Target, a bleomycin resistance protein from Alphaproteobacteria: MDTDLGTVPIGGFARMVPELIVTDLGASQAFWCDILGFNVAYQRPSERFVYLEHAGAQMMLRQRDGKWETGSMDLPLGRGVMFQIEVSDLEAVLKRINVFGCRIHSGPHEVWRQIGDHEGGQREVFLQDPDGYLVMMNQSLGQRPLPDPAWVSAAGRDGQRHDEKR

Starting binder, an 80-residue minibinder: SEEEKLEEEFYMVEQLISFKAIQLVKEFKEKGVELTDEIIKEVVKELHKRLEESGQLWTEKEIFEELNEKKEELEEKLLN

Co-folded model of the target and the binder:
């Protein structure tokens, strides 16, 4: 039966919600829900479809059945796409990754970038789901002042942007 | 290359084992047993090691059998 099981997302539906076609819905839910912390808002089991939410982020998973496929579905899926998702507790995600032996694509990295008259910081980690969809999970580290330009070479620095590589 | 493709396929099986181990944890939780992080790490490490030592890509059936064998070992140790 095509009956929705669950509720609408908290705060209502987002204006843009990606739907990922996946090869194994159970494995995808393990990654997105149990590792990354998403919750199932609602689902349609007969369509092998789930709607996920996490702290205002929304997405959908659908097990492949030929619909919406625009070409061959050779792994890795999601080529040319990256999902950036902010979380409040990246260390909890990293702990679960370590416990279950999940592979990290890149990071974790600490990154500070100039934003106007201050720097904003983030800690980032890049992961791939079971089908290869690339995800960057990040946590804000807040802001810090830029150093006074007149004093940087003479007095040392606080708030200076770090060089970074990816 | 053929070697790079095979390595990627082993990685994918390794990751699938990790994700399937989450389902195992949930099964024990439904029985009232909360597996510790250390037990979970040991289970996953052992299964990844068995995969590597086998030298072959496991089929879905072989993954299920290995996970079920480990489930039975844990049931004997923790429930009996």
């Amino acid at each position: 039966m095509d009956t929705d099981l669950g509720t609408v997302p908290i705060g209502g539906f987002a204006r843009m919600v990606p739907e990922l076609i996946v090869t194994d819905l159970g494995a995808s839910q393990a990654f997105w829900c149990d590792i990354l912390g998403f919750n199932v808002a609602y689902q349609r089991p007969s369509e092998r479809f789930v709607y996920l939410e996490h702290a205002g982020a929304q997405m959908m998973l659908r097990q492949r059945d030929g619909k919406w496929e625009t070409g061959s579905m050779d792994l890795p899926l999601g080529r040319g796409v990256m999902f950036q998702i902010e979380v409040s507790d990246l260390e909890a995600v990293l702990k679960r990754i370590n416990v279950f032996g999940c592979r990290i694509h890149s990071g974790p990295h600490e990154v500070w970038r100039q934003i106007g008259d201050h720097e904003g910081g983030q800690r980032e980690v890049f992961l791939q789901d079971p089908d290869g969809y690339l995800v960057m999970m990040n946590q804000s580290l807040g802001q810090r002042p830029l150093p006074d330009p007149a004093w940087v070479s003479a007095a040392g620095r606080d708030g200076q942007r770090h060089d970074e590589k990816r | 290359s053929e070697e790079e493709k095979l390595e990627e396929e082993f990685y994918m099986v390794e990751q699938l084992i990790s994700f399937k181990a989450i389902q195992l944890v949930k099964e024990f939780k439904e029985k009232g047993v909360e597996l510790t992080d250390e037990i979970i790490k040991e289970v996953v490490k052992e299964l990844h090691k068995r995969l590597e030592e086998s030298g072959q890509l496991w089929t879905e059936k072989e993954i299920f059998e290995e996970l079920n064998e480990k489930k039975e070992e844990l049931e004997e140790k923790l429930l009996n």

The site comprised helical target residues, including Ala27, Ala30, Phe31, Asp34, Ile35 and Val99, and loop residues such as Asp24, Cys102, Arg103 and Pro130. The binder's first helix laid Phe19 and Ile22 against this surface, while its second reached target Val99 and Phe100.

Every structure and binding outcome here came from computation, not measurement. Each step mutated the best design so far, called the template.

## Step 1: L16I and K26E

With L16I and K26E, predicted affinity worsened sharply. Binder Lys26 had formed a salt bridge with target Asp34, and glutamate put a like charge there, probably turning attraction into repulsion. Ile16 also lost leucine's faint contact with target Asp24 and Ala27. The starting design remained the template.

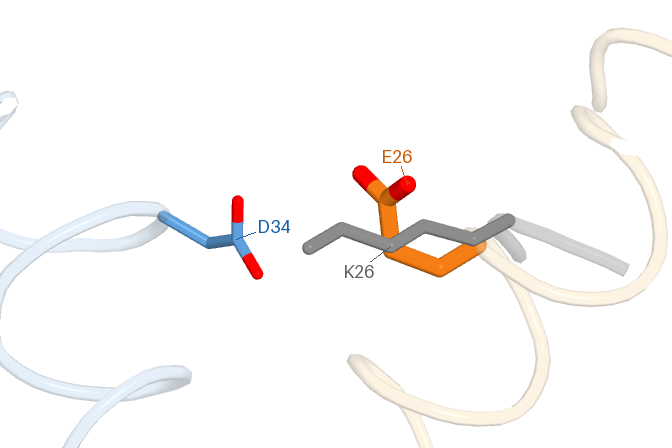
K26E beside target Asp34, with the old side chain gray, the new one orange and target residues blue. Here and below, any dashes link polar atoms that lie close in one sampled model; the text follows the consensus of the predictions, so the two can differ.

## Step 2: F19R and V25T

F19R and V25T weakened modelled binding. Binder Phe19 had rested on target Ala27, Phe31, Cys102 and Pro130. Arginine kept only Ala27 and paired with target Asp24, apparently a poor trade for that nonpolar packing. Thr25 still touched target Phe100, but binder Gln15 lost its contacts. Neither mutation was kept.

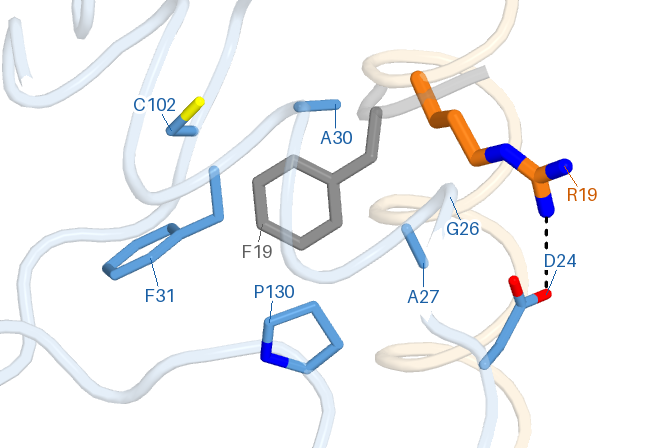
F19R with target Asp24, Ala27, Phe31, Cys102 and Pro130.

## Step 3: M12F and I22Y

Given M12F and I22Y, the variant was expected to fall far short of the template. Binder Met12 had touched target Leu75, and Ile22 had fitted among target Ala30, Asp34, Ile35 and Phe100. Either aromatic ring may have been too bulky, but no reliable complex emerged to show which.

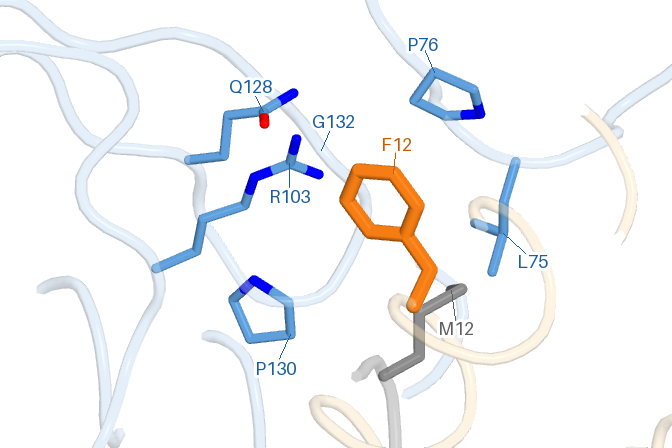
M12F near target Leu75, Pro76 and Pro130.

## Step 4: Q15N and L16P

With Q15N and L16P, computed binding dropped steeply. Binder Gln15 had lain against target Cys102 and Arg103, hydrogen bonding to the latter's backbone. Asparagine, one carbon shorter, held neither contact. Pro16 made no lasting contact and may have distorted the helix, and binder Phe19 lost target Cys102.

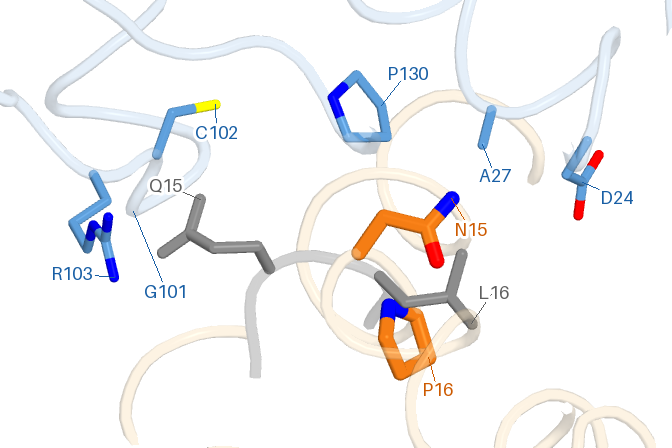
Q15N and L16P near target Ala27, Cys102, Arg103 and Pro130.

## Step 5: A21H and D37P

For A21H and D37P, predicted binding pointed sharply downward. Binder Ala21 had grazed target Phe100, while Asp37 had paired with target Lys95 and touched Val99. Proline cannot make that salt bridge, and histidine may have crowded Phe100, but the variant could not be placed reliably enough to tell.

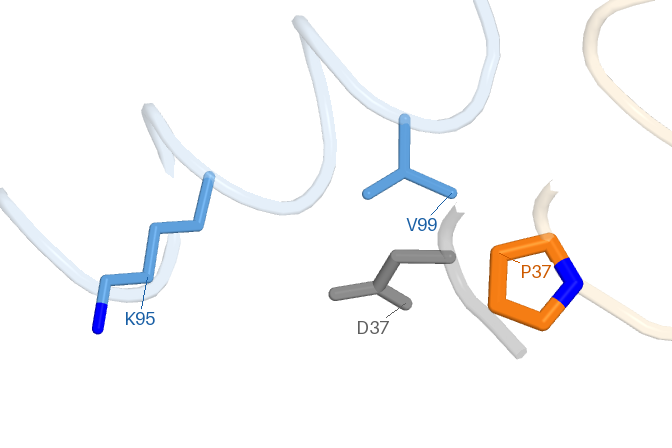
D37P beside target Lys95 and Val99.

## Step 6: V25N and K41E

After V25N and K41E, modelled affinity was much worse. Binder Val25 had leaned on target Phe100, and Lys41 on target Asn98 and Val99. Both replacements offered less hydrocarbon for packing, a possible cause, though no trustworthy arrangement was found. The template was still the starting design.

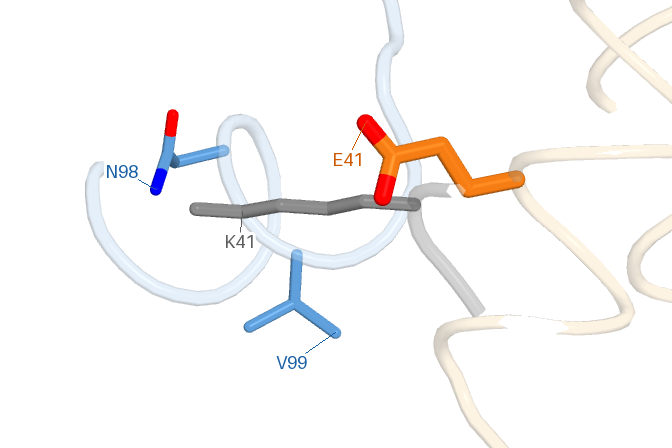
K41E beside target Asn98 and Val99.

## Step 7: E8Q and I22V

E8Q and I22V strengthened predicted binding. Gln8 lost glutamate's marginal contact with target Arg103, and the smaller Val22 kept target Ala30 and Phe100 while releasing Asp34 and Ile35.

The binder shifted, bringing its Leu16 onto target Thr23 and Pro130 and its Phe19 onto Ala30, although its Ser18 and Val25 lost their contacts with target Phe100. Trimming position 22 may have allowed a better overall fit, but neither mutation was tested alone. Both entered the template.

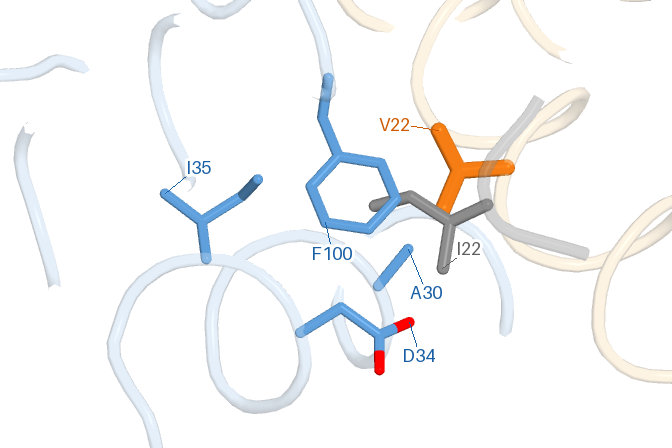
I22V among target Ala30, Asp34, Ile35 and Phe100.

## Step 8: L16E and R50N

Carrying L16E and R50N, the variant was expected to bind far less well than the new template. Glu16 still touched target Thr23 and Pro130 but brought a negative charge near Asp131. Binder Arg50, on the second helix, had formed a salt bridge with target Asp24, which asparagine reduced to a hydrogen bond. Both changes probably suited this acidic region poorly.

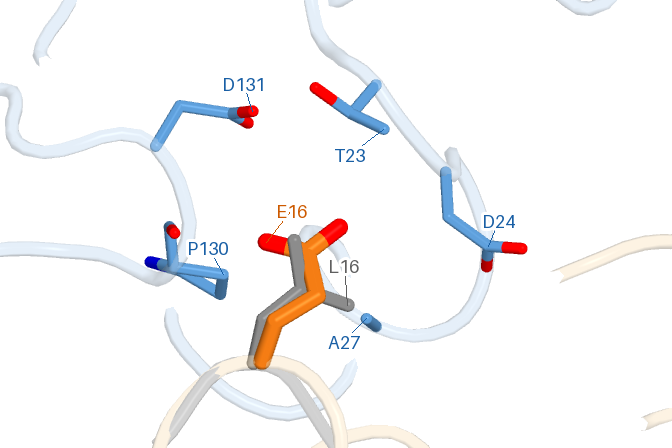
L16E near target Thr23, Pro130 and Asp131.

## Step 9: R50Y and E53Q

With R50Y and E53Q, computed binding stayed about level. Tyr50 gave up arginine's contacts with target Thr23 and Asp24, but replaced a like-charge encounter with target Arg48 by a hydrogen bond. Binder Glu46 also paired with Arg48, and Gln53 preserved a backbone hydrogen bond to target Arg64. Gains seemingly balanced losses, and the template stood.

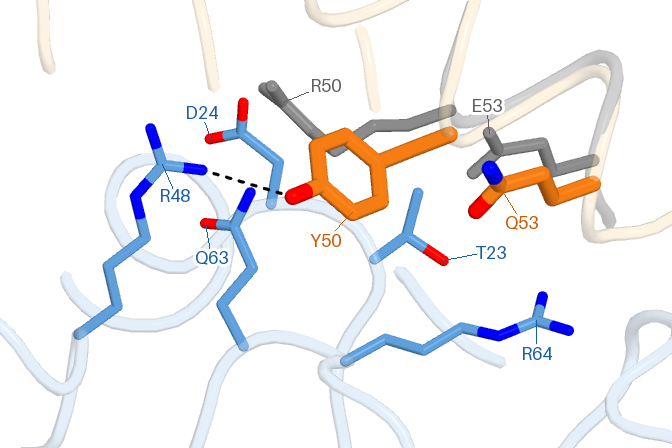
R50Y and E53Q with target Thr23, Asp24, Arg48, Gln63 and Arg64.

## Step 10: K26H and K77Y

For K26H and K77Y, the predicted direction of binding was downward. Histidine, shorter and mostly uncharged, only brushed target Asp34, where Lys26 had made a salt bridge. On the binder's third helix, Tyr77 touched target Val99 but lost lysine's hydrogen bonds to the backbone of Asn98 and Val99. Either loss could have mattered, and both lysines were retained.

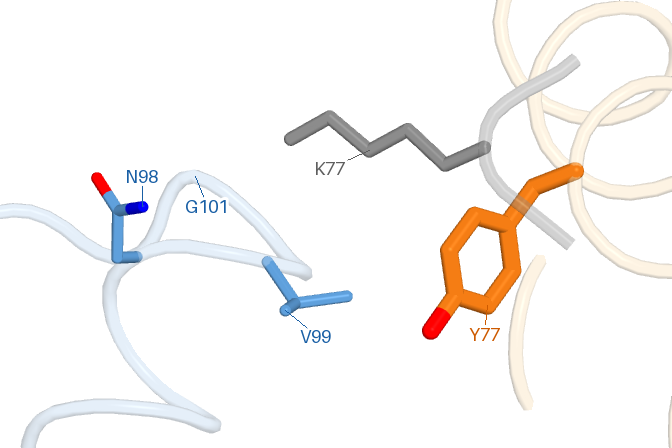
K77Y near target Asn98, Val99 and Gly101.

## Step 11: S54Y and G55R

S54Y and G55R left modelled affinity far worse. Binder Ser54 had hydrogen bonded to target Arg64 and Leu75, and Gly55, in the adjoining loop, had skimmed target Asp74. Neither replacement held a contact. The binder moved, and its Leu16 left target Thr23 and Pro130, suggesting that the larger side chains did not fit the previous arrangement.

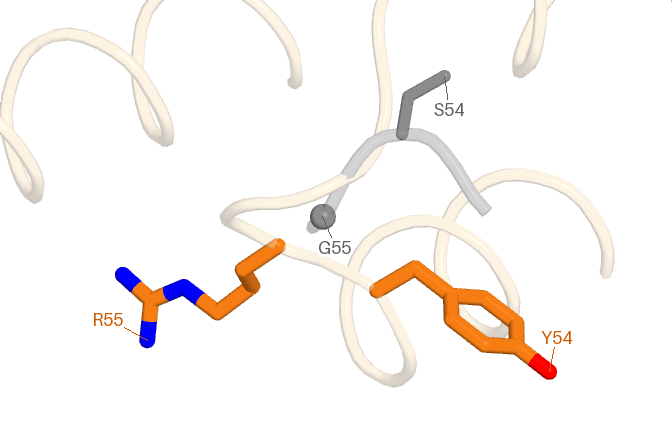
S54Y and G55R, with the old binder laid onto the new pose and no target residue close enough to draw.

## Step 12: V22N and R50K

V22N and R50K greatly weakened predicted binding. Asn22 hydrogen bonded to target Asp34 and still touched Phe100, but lost valine's packing on Ala30. Lys50 kept the positive charge yet none of arginine's contacts, and the binder shifted. Since step 9 had tolerated losing Arg50, the polar group at position 22 was a reasonable, unproven suspect.

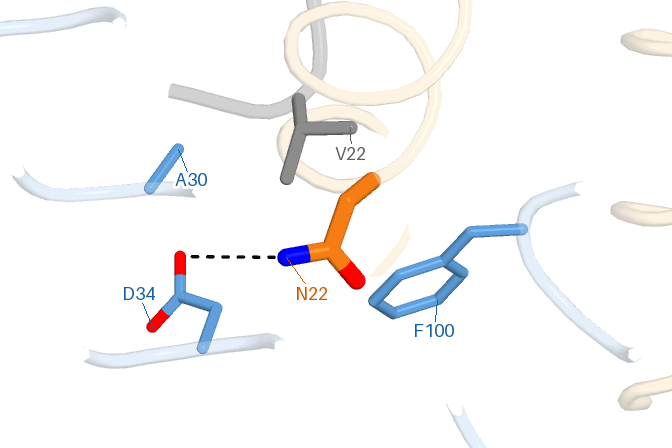
V22N among target Ala30, Asp34 and Phe100.

## Step 13: M12R and A21V

Given M12R and A21V, the variant was expected to surpass the template. Arg12 kept methionine's contact with target Leu75 but lost Pro76. Val21 reached target Phe100, which alanine had not steadily touched.

The binder moved again, its Leu16 leaving target Thr23 and Pro130. Its Gln15 gained a hydrogen bond to the backbone of target Gly101, and its Ser18 to those of Phe100 and Gly101. The added packing and bonds plausibly explained the gain, though the credit belonged to the pair. Both mutations joined the template.

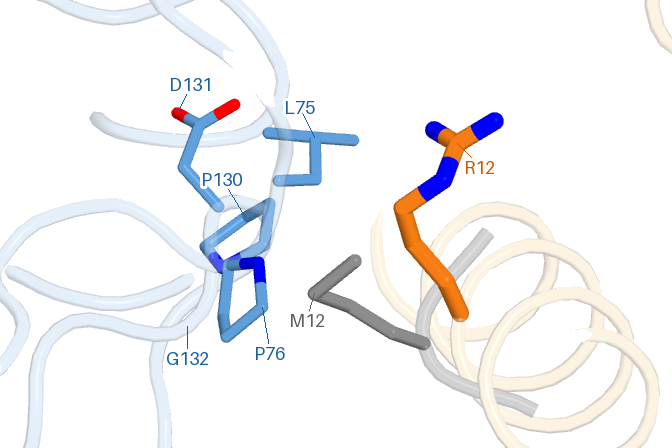
M12R near target Leu75, Pro76 and Asp131.

## Step 14: L16V and K41S

With L16V and K41S, computed binding fell a long way. Val16 reached target Pro130, where leucine had only grazed Asp24 and Ala27, while the short Ser41 lost lysine's contact with target Val99. The binder shifted, and its Gln15 lost both hydrogen bonds to the target backbone, which may have outweighed the new contacts. Neither mutation was carried forward.

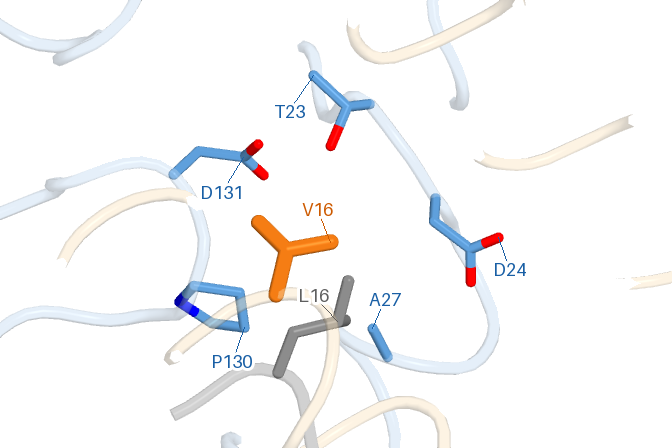
L16V near target Asp24, Ala27 and Pro130.

## Step 15: Q15I and S18Y

For Q15I and S18Y, predicted binding headed steeply downward. Binder Gln15 and Ser18 had together hydrogen bonded to the backbone of target Phe100, Gly101 and Arg103. Isoleucine has no polar group for that role, and tyrosine was probably too large for serine's place, though no dependable complex was available to check.

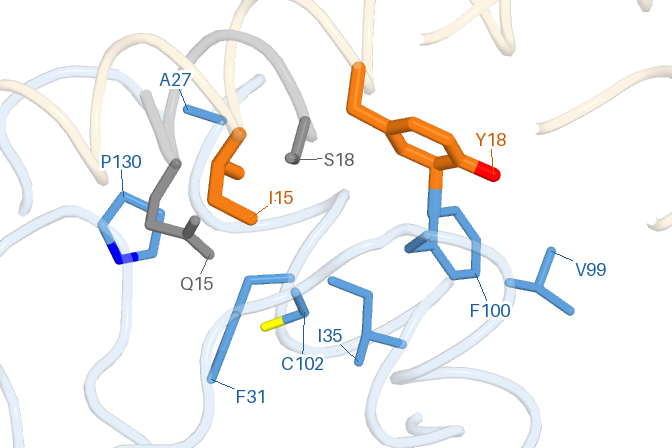
Q15I and S18Y near target Val99, Phe100, Cys102 and Pro130.

## The resulting design

The best design came from step 13 and carried E8Q, M12R, A21V and I22V. Its interface was modelled with confidence, and it was predicted to bind far better than the start.

Final binder: SEEEKLEQEFYRVEQLISFKVVQLVKEFKEKGVELTDEIIKEVVKELHKRLEESGQLWTEKEIFEELNEKKEELEEKLLN

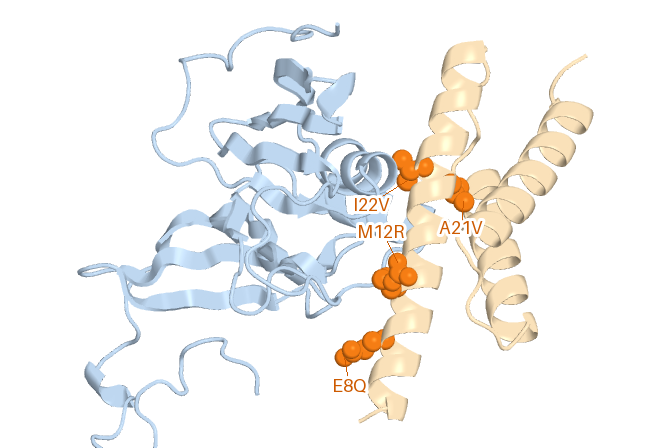
The whole final complex, with the target pale blue, the binder pale orange and side chains that differ from the start as orange spheres.

## What this target wants

The predictions favored a nonpolar center: binder Phe19 against target Ala27, Phe31 and Pro130, and compact aliphatic side chains at binder positions 21, 22, 25, 40 and 44 around target Phe100. Beside it, they favored binder Gln15 and Ser18, whose polar groups reached the target backbone. Complementary charges lined the rim, with binder Lys20, Lys26 and Asp37 facing target Asp24, Asp34 and Lys95, respectively, while the long binder Lys41 covered target Val99.

The predictions disfavored acidic side chains near target Asp34 or Asp131, prolines in the contacting helices, bulky rings at binder positions 18, 21, 22 and 54, and polar replacements in the center. Every variant that replaced binder Leu16 also fared much worse, which its modest contacts did not readily explain. Because mutations always came in pairs, these preferences remained inferences about individual positions.